User: The target is a DUF4376 domain-containing protein from Acinetobacter junii: MGYILIYQKDTGKILQCVEIPEEYYKDAAKDHEFIEVGGDTFKDATTYLGCVLKGVWRRLPDRPSIAHEYDYEIHEWVDKQTLDEIKQRVWIEIKQQREAAETGGFLFDGNLYDSDETSQRRILGADKFKVDQIEWTLKNNQVVKLTFDQLTKLQAALVEHISLCHQRARVARQKIDESSTIEELNQVKF

The starting binder is a nanobody: QVQLQESGGGLVQAGGSLRLSCAASGNTSGILATGWYRQAPGKEREFVAGIAYVDYTYYADSVKGRFTISRDNAKNTVYLQMNSLKPEDTAVYYCAVAFLVLSFSEDSFDYWGQGTQVTVSS

Here is the predicted structure of the unmutated complex.
């Protein structure tokens, strides 16, 4: 009969505390790492939160508050309320940046066109004019003449611009969702 | 939550046999061990037999060779076959399961059954 602690290799997180004959240690641990400990350490490991680091069981530092969870990847207590609040705030900022980029104009054929809500409607509806050429006011108030073929390409460029803005936001959202530290969240950009 | 129901107790003459069952229901995945304990009137509850989630069984010295613990995973049931029963085996028999710690001390068991009476007459 012996005492083993079964743990995750990369993090030291305790999976199971087992009292069993030595011939069963491997079967009990399956694919996980384990250490043999004395009866006092086994009792402590069944009583307190801990981890195995460099072959030694260690009790975690005291939990700072009920809102904290221990992150075994970085070995720190993380305030989950504060982290979630920061995630929400970063996402609000990303959404505002997406909207600003989406409505802030786009380049087509070397010219900067308006992309505010009114301009998007005008561009997407431009094929209803059924004319050979139409005058179009650029964002800098210069006027260009566009053929029907150029209007069709302008519509496609607007759709691509909007799609790229939303794709950038989706990538940023994934990075927010995957973040587990404030430092990671501070690096998320539109 | 796990619920345990013992059955199979009763009255038997010395030298006879009984088979106890411990049926587990609810969230039974992750059970590390099932143990049988017994308590006679005026005595402390004592370990009888245990079965781990690996192929390991353990018996109190007083029951070795007479009692056999086994498991049917399909039915979520652990059995205690009690042969060559003696008046000293008279007790309420309890089953218990452990989820986080595999140890055959009472403190390691998380859930306990209601108990089933076994009475062995001379």
């Amino acid at each position: 009969m012996g005492y083993i602690l079964i743990y995750q290799k990369d993090t030291g997180k305790i999976l199971q505390c087992v009292e069993i004959p030595e011939e069963y240690y491997k079967d009990a641990a399956k694919d996980h790492e384990f250490i043999e400990v004395g009866g006092d350490t086994f009792k402590d490991a069944t009583t307190y939160l801990g981890c195995v680091l460099k072959g030694v069981w260690r009790r975690l530092p005291d939990r700072p508050s009920i809102a904290h969870e221990y992150d075994y990847e970085i070995h720190e207590w993380v305030d989950k309320q504060t982290l979630d609040e920061i995630k929400q705030r970063v996402w609000i900022e990303i959404k505002q940046q997406r909207e600003a980029a989406e409505t802030g104009g786009f380049l087509f054929d070397g010219n900067l066109y308006d992309s505010d809500e009114t301009s998007q409607r005008r561009i997407l509806g431009a094929d209803k004019f059924k004319v050979d050429q139409i005058e179009w006011t650029l964002k800098n108030n210069q006027v260009v003449k566009l053929t029907f073929d150029q209007l069709t390409k302008l519509q496609a460029a607007l759709v691509e611009h909007i799609s790229l803005c939303h794709q950038r936001a989706r990538v940023a959202r994934q990075k927010i969702d995957e973040s587990s530290t404030i430092e990671e969240l501070n690096q998320v950009k539109f | 939550q796990v619920q345990l129901q013992e059955s199979g107790g009763g009255l038997v003459q010395a030298g006879g046999s009984l088979r106890l069952s411990c049926a587990a229901s609810g969230n039974t995945s992750g059970i590390l061990a099932t143990g049988w304990y017994r308590q006679a009137p005026g005595k402390e509850r004592e370990f009888v037999a245990g079965i781990a989630y690996v192929d390991y069984t353990y018996y109190a010295d007083s029951v070795k060779g007479r009692f056999t613990i086994s498991r049917d995973n399909a039915k979520n049931t652990v059995y205690l076959q009690m042969n060559s029963l003696k008046p000293e085996d008279t007790a309420v028999y309890y089953c218990a399961v452990a989820f986080l710690v595999l140890s055959f001390s009472e403190d390691s068991f998380d859930y306990w059954g209601q108990g089933t009476q076994v009475t062995v007459s001379s």

Where does it sit on the target?

Model: Its CDR3 loop lies along the target strand carrying C17, V18 and E19, and reaches the helical residues F42 and T46. CDR2 covers the target from I20 to K30, including helical Y24, while CDR1 touches target Q16. Numbering is sequential along each chain and follows no antibody scheme. The structures and binding effects described here may be plausible, but all are computed, not measured.

User: In CDR2, Y53 hydrogen-bonds to the backbone of target A28 and rests against A28 and K30, while Y56 lies on target I20, P21 and Y24. Would Y53R/Y56R help or hurt the interaction?

Model: It is predicted to hurt badly, so the starting sequence remains the working design. The candidate has no reliable placement on the target. Flexible, charged arginines may be poor replacements for the aromatic rings, but this pair cannot show which substitution is responsible.

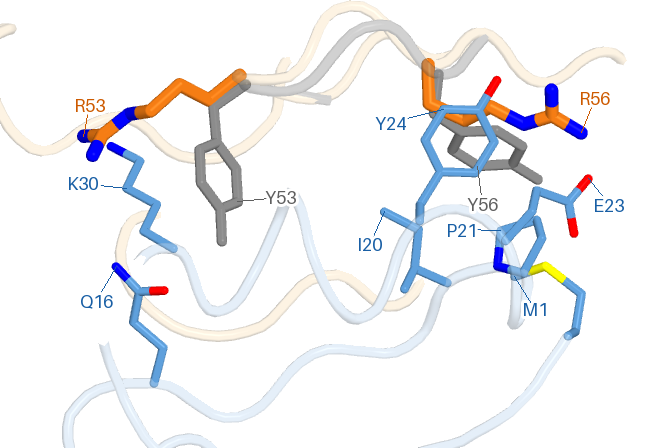
Y53R/Y56R laid onto the earlier pose, with old side chains in gray, new ones in orange, and target residues including I20, P21, Y24 and K30 in blue. Dashes in these pictures mark polar contacts in a single prediction; the text follows the consensus of the predictions, so the two can differ.

User: In CDR3, V101 touches target C17, F42 and T46, and S103 hydrogen-bonds to target E19. Is binding worse or better with V101Y/S103Y?

Model: Worse, according to the prediction. No dependable pose emerges. Two bulky rings may crowd the space that valine and serine occupy beside the target strand.

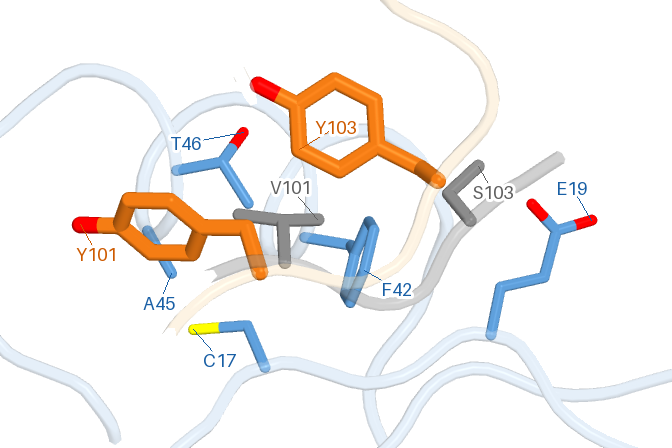
V101Y/S103Y with target C17, E19, F42 and T46.

User: Binder L102 forms backbone-to-backbone hydrogen bonds with target C17 and E19 and leans on V18. How does L102Y stack up against the working design?

Model: Far behind it in predicted binding. The nanobody can no longer be placed with confidence. The larger ring may not fit over target V18 while the backbones stay close enough to pair.

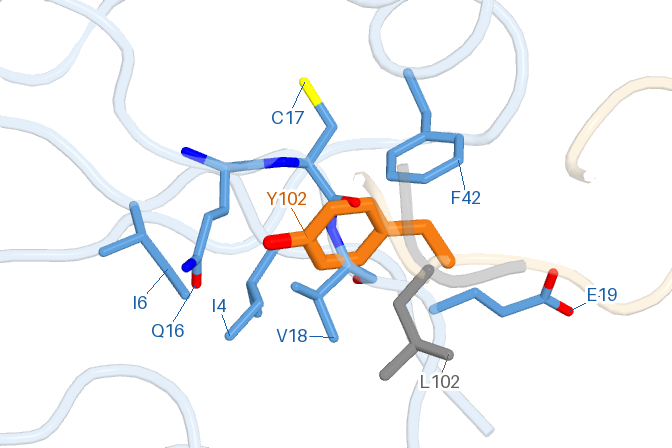
L102Y laid onto the earlier pose, with target C17, V18 and E19.

User: L100 in CDR3 only grazes target Q16 and C17. Would L100R help or hurt?

Model: It is predicted to help greatly, and this candidate becomes the working design. The arginine just brushes target Q16, C17 and T46, so direct contacts do not explain the gain. A positive charge might suit a site containing the acidic E19 and D27, or a polar residue might be better where leucine has little to bury against.

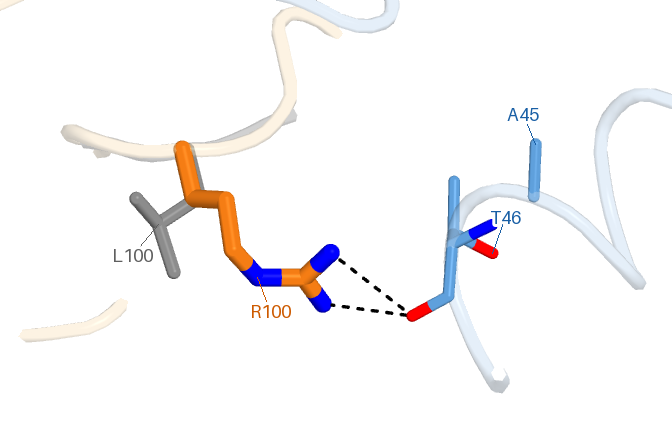
L100R with target A45 and T46.

User: The backbone of binder D55 hydrogen-bonds to target Y24, and binder Y56 now touches target M1 as well as I20, P21 and Y24. Is binding worse or better with D55I/Y56L?

Model: Much worse, as modelled. There is no trustworthy pose to inspect. Leucine is hydrophobic but may lack the broad, flat face this patch favors, though the swap of aspartate for isoleucine could also contribute.

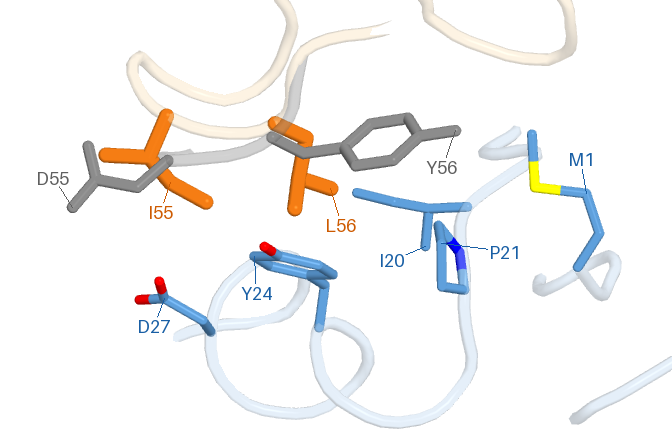
D55I/Y56L laid onto the earlier pose, with target I20, P21, Y24 and D27.

User: Y56S/L102R changes both the ring lying against target Y24 and the leucine over target V18. How does it compare with the working design?

Model: Its computed binding falls far behind. The candidate finds no clear position on the target. Both substitutions put polar residues at largely nonpolar contacts, and either could account for the drop.

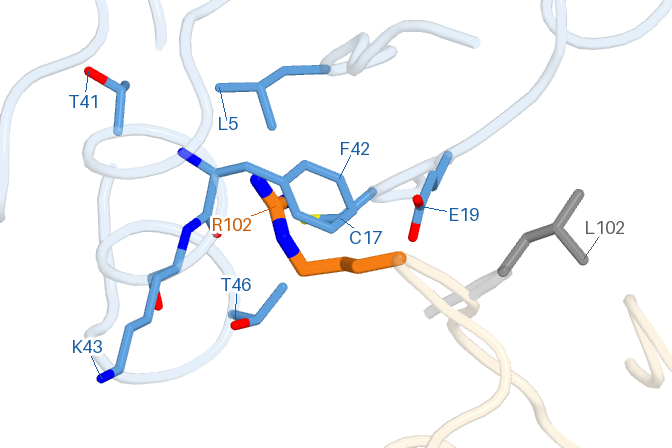
The L102R substitution of this pair laid onto the earlier pose, with target C17, E19, F42 and T46.

User: Would L102R alone, replacing the side chain over target V18, help or hurt?

Model: It is expected to hurt severely. The pose is uncertain even with binder Y56 intact, so this substitution is damaging by itself. A long, charged side chain is probably a poor partner for the target's valine.

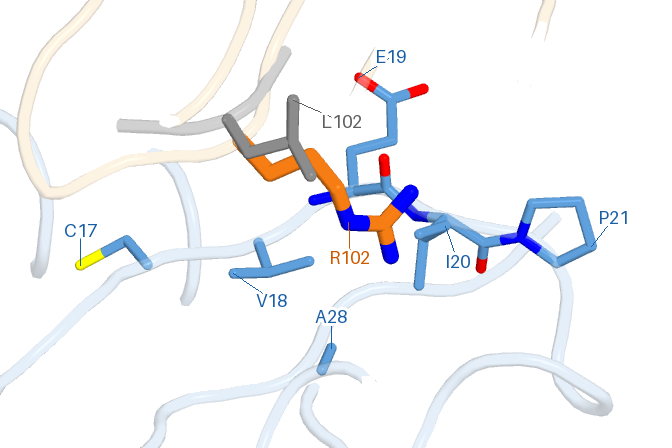
L102R laid onto the earlier pose, with target C17, V18, E19 and I20.

User: L32 in CDR1 rests against target Q16. Is binding worse or better with L32D?

Model: Far worse in the prediction. No convincing bound arrangement appears. Aspartate offers less packing surface than leucine, and removing water from its charge at the interface may be costly.

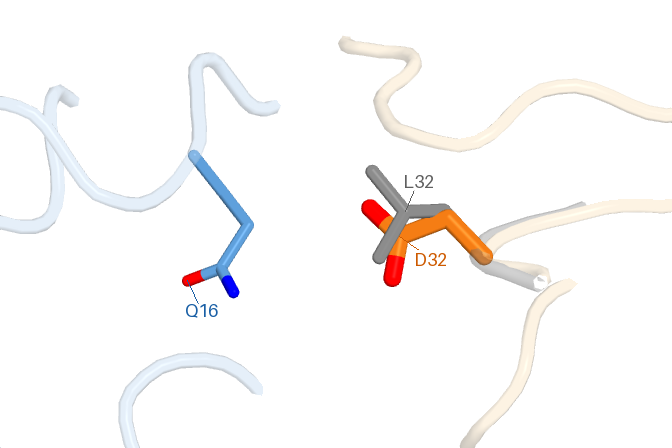
L32D laid onto the earlier pose, with target Q16.

User: Y56S/L102F puts serine at the contact with target M1, I20, P21 and Y24, and phenylalanine at the contact with V18. Where does it stand against the working design?

Model: A long way behind on modelled binding. Its placement is unresolved. Serine probably gives up much of the tyrosine's packing, and phenylalanine may crowd the paired backbones, but the two effects cannot be separated here.

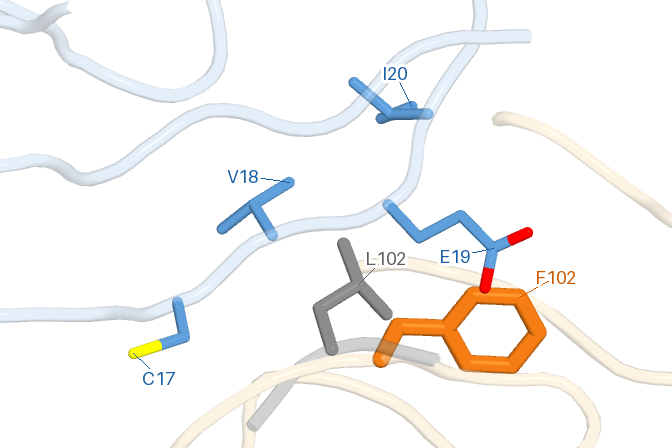
The L102F substitution of this pair laid onto the earlier pose, with target C17, V18, E19 and I20.

User: Binder Y53 still touches target A28 and hydrogen-bonds to its backbone. Would Y53S help or hurt?

Model: Help, the prediction says, so Y53S joins L100R in the working design. The serine makes no consistent contact with the target, and the backbone hydrogen bond from binder D55 to target Y24 disappears too. These losses do not explain an improvement. Perhaps removing the ring lets the neighboring loops settle more comfortably.

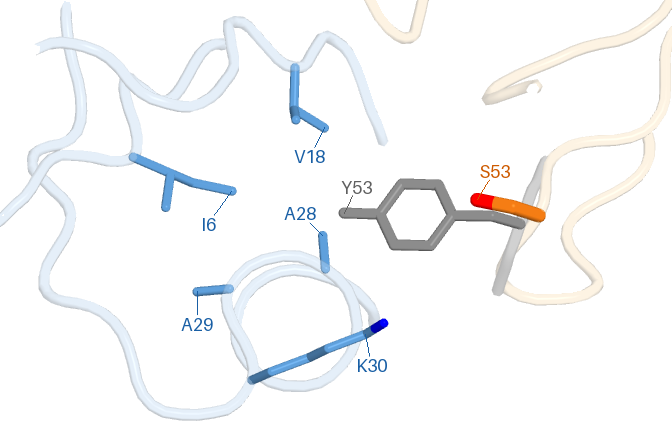
Y53S with target V18, A28, A29 and K30.

User: Binder Y56 keeps its contacts with target M1, I20, P21 and Y24, and binder S103 its hydrogen bond to target E19. Is binding worse or better with Y56D/S103N?

Model: Predicted binding is much worse. The complex has no well-defined pose. A short, charged aspartate seems ill suited to that mostly nonpolar patch, although this candidate does not isolate it from S103N.

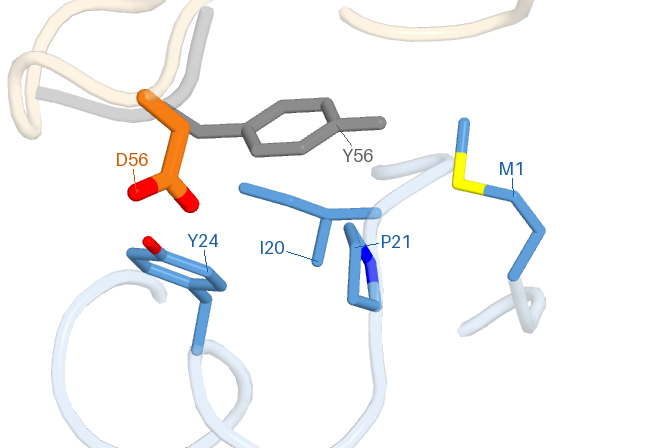
The Y56D substitution of this pair laid onto the earlier pose, with target M1, I20, P21 and Y24.

User: How does S103Y alone, replacing the serine that bonds to target E19, stack up against the working design?

Model: Behind it, as computed. The tyrosine lies against target E19 and F42 without the hydrogen bond. Elsewhere, binder L32 gains contact with target V18, binder Y58 hydrogen-bonds to the backbone of target E19, and the backbone of binder F99 bonds to target Q16. Binder V101, however, loses target F42. The ring may displace V101 and shift the loop at a cost that the added contacts do not repay.

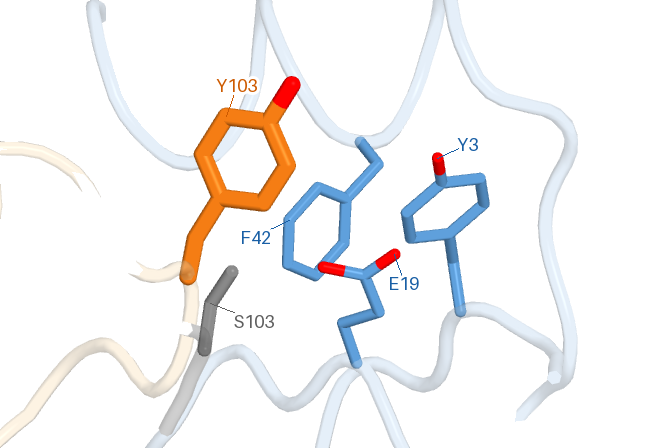
S103Y with target Y3, E19 and F42.

User: Would Y56E alone, at the contact with target M1, I20, P21 and Y24, help or hurt?

Model: It hurts a great deal in the prediction. The nanobody is left without a reliable pose, and this time the loss traces to position 56 alone. The patch likely needs a broad, uncharged surface, which fits the results for all the pairs that replace this tyrosine.

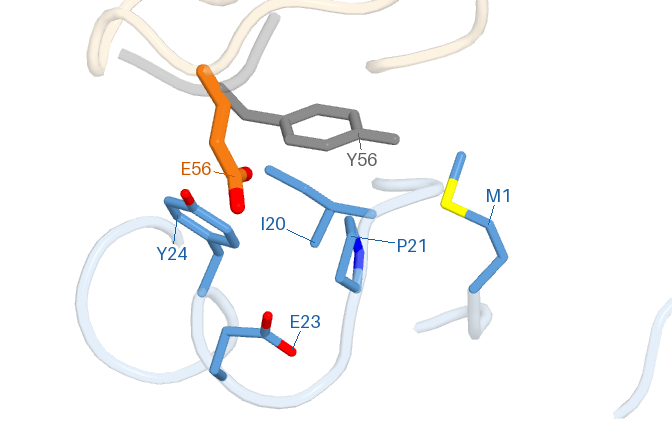
Y56E laid onto the earlier pose, with target M1, I20, P21, E23 and Y24.

User: Binder L102 still pairs with the backbone of target C17 and E19 and touches V18. Is binding worse or better with L102I?

Model: It is modelled as worse. Isoleucine keeps the backbone hydrogen bonds and the contact with target V18, and also reaches Q16, so the contacts give no clear reason. Branching closer to the backbone may make for a less comfortable fit.

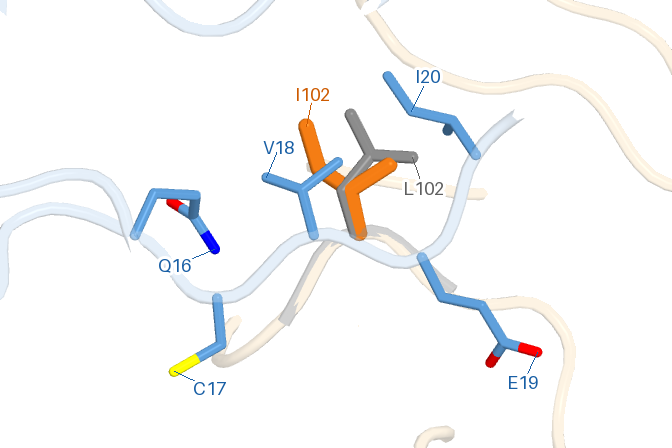
L102I with target Q16, C17, V18 and E19.

User: Y58 in CDR2 has no lasting contact with the target, while binder S103 hydrogen-bonds to target E19. How does Y58K/S103N compare with the working design?

Model: It comes out ahead in predicted binding, and both substitutions are carried forward. K58 makes no regular contact either, and N103 rests against target E19 in place of the hydrogen bond. Binder R100 gains backbone-to-backbone hydrogen bonding with target C17, and binder L32 reaches target V18, while binder V101 loses target C17 and F42. Longer backbone pairing or the added positive charge may help, but neither substitution can be credited alone.

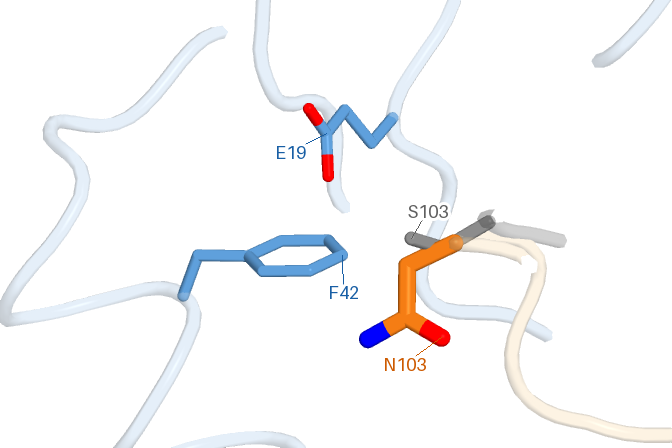
The S103N substitution of this pair, with target E19 and F42.

User: Which design is best overall?

Model: The one carrying Y53S/Y58K/L100R/S103N. It has a confidently modelled interface and is predicted to bind far better than the starting nanobody.

Its sequence is: QVQLQESGGGLVQAGGSLRLSCAASGNTSGILATGWYRQAPGKEREFVAGIASVDYTKYADSVKGRFTISRDNAKNTVYLQMNSLKPEDTAVYYCAVAFRVLNFSEDSFDYWGQGTQVTVSS

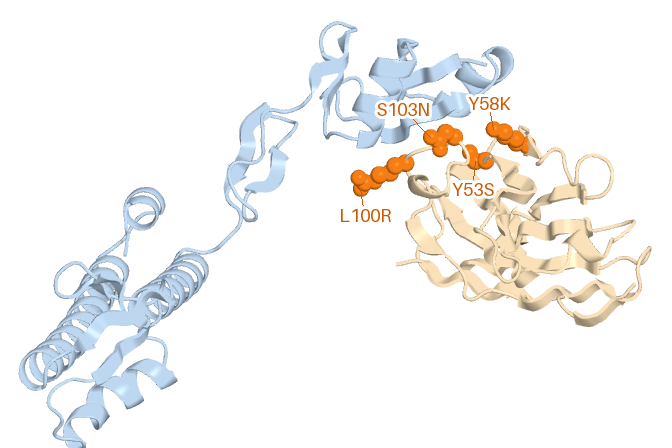
The whole final complex, with the target in pale blue, the binder in pale orange, and the Y53S/Y58K/L100R/S103N side chains as orange spheres.

User: What does this target want from a binder?

Model: The predictions favor a CDR3 backbone paired with the target strand, with binder R100 bonded to target C17 and binder L102 to target C17 and E19. Leucine is the best side chain tried at 102, over target V18. They also favor tyrosine at binder position 56, against target I20, P21 and Y24. Nonpolar binder residues complete the interface: L32 on target Q16 and V18, V101 on target T46, and V54, never varied here, on target Y24 and D27.

Around that core, the predictions prefer arginine at binder position 100, a small serine at 53, and lysine at 58 together with asparagine at 103. They argue against replacing binder Y56, putting aspartate at 32 or tyrosine at 103, and giving position 102 a ring, a positive charge or even isoleucine's different branching.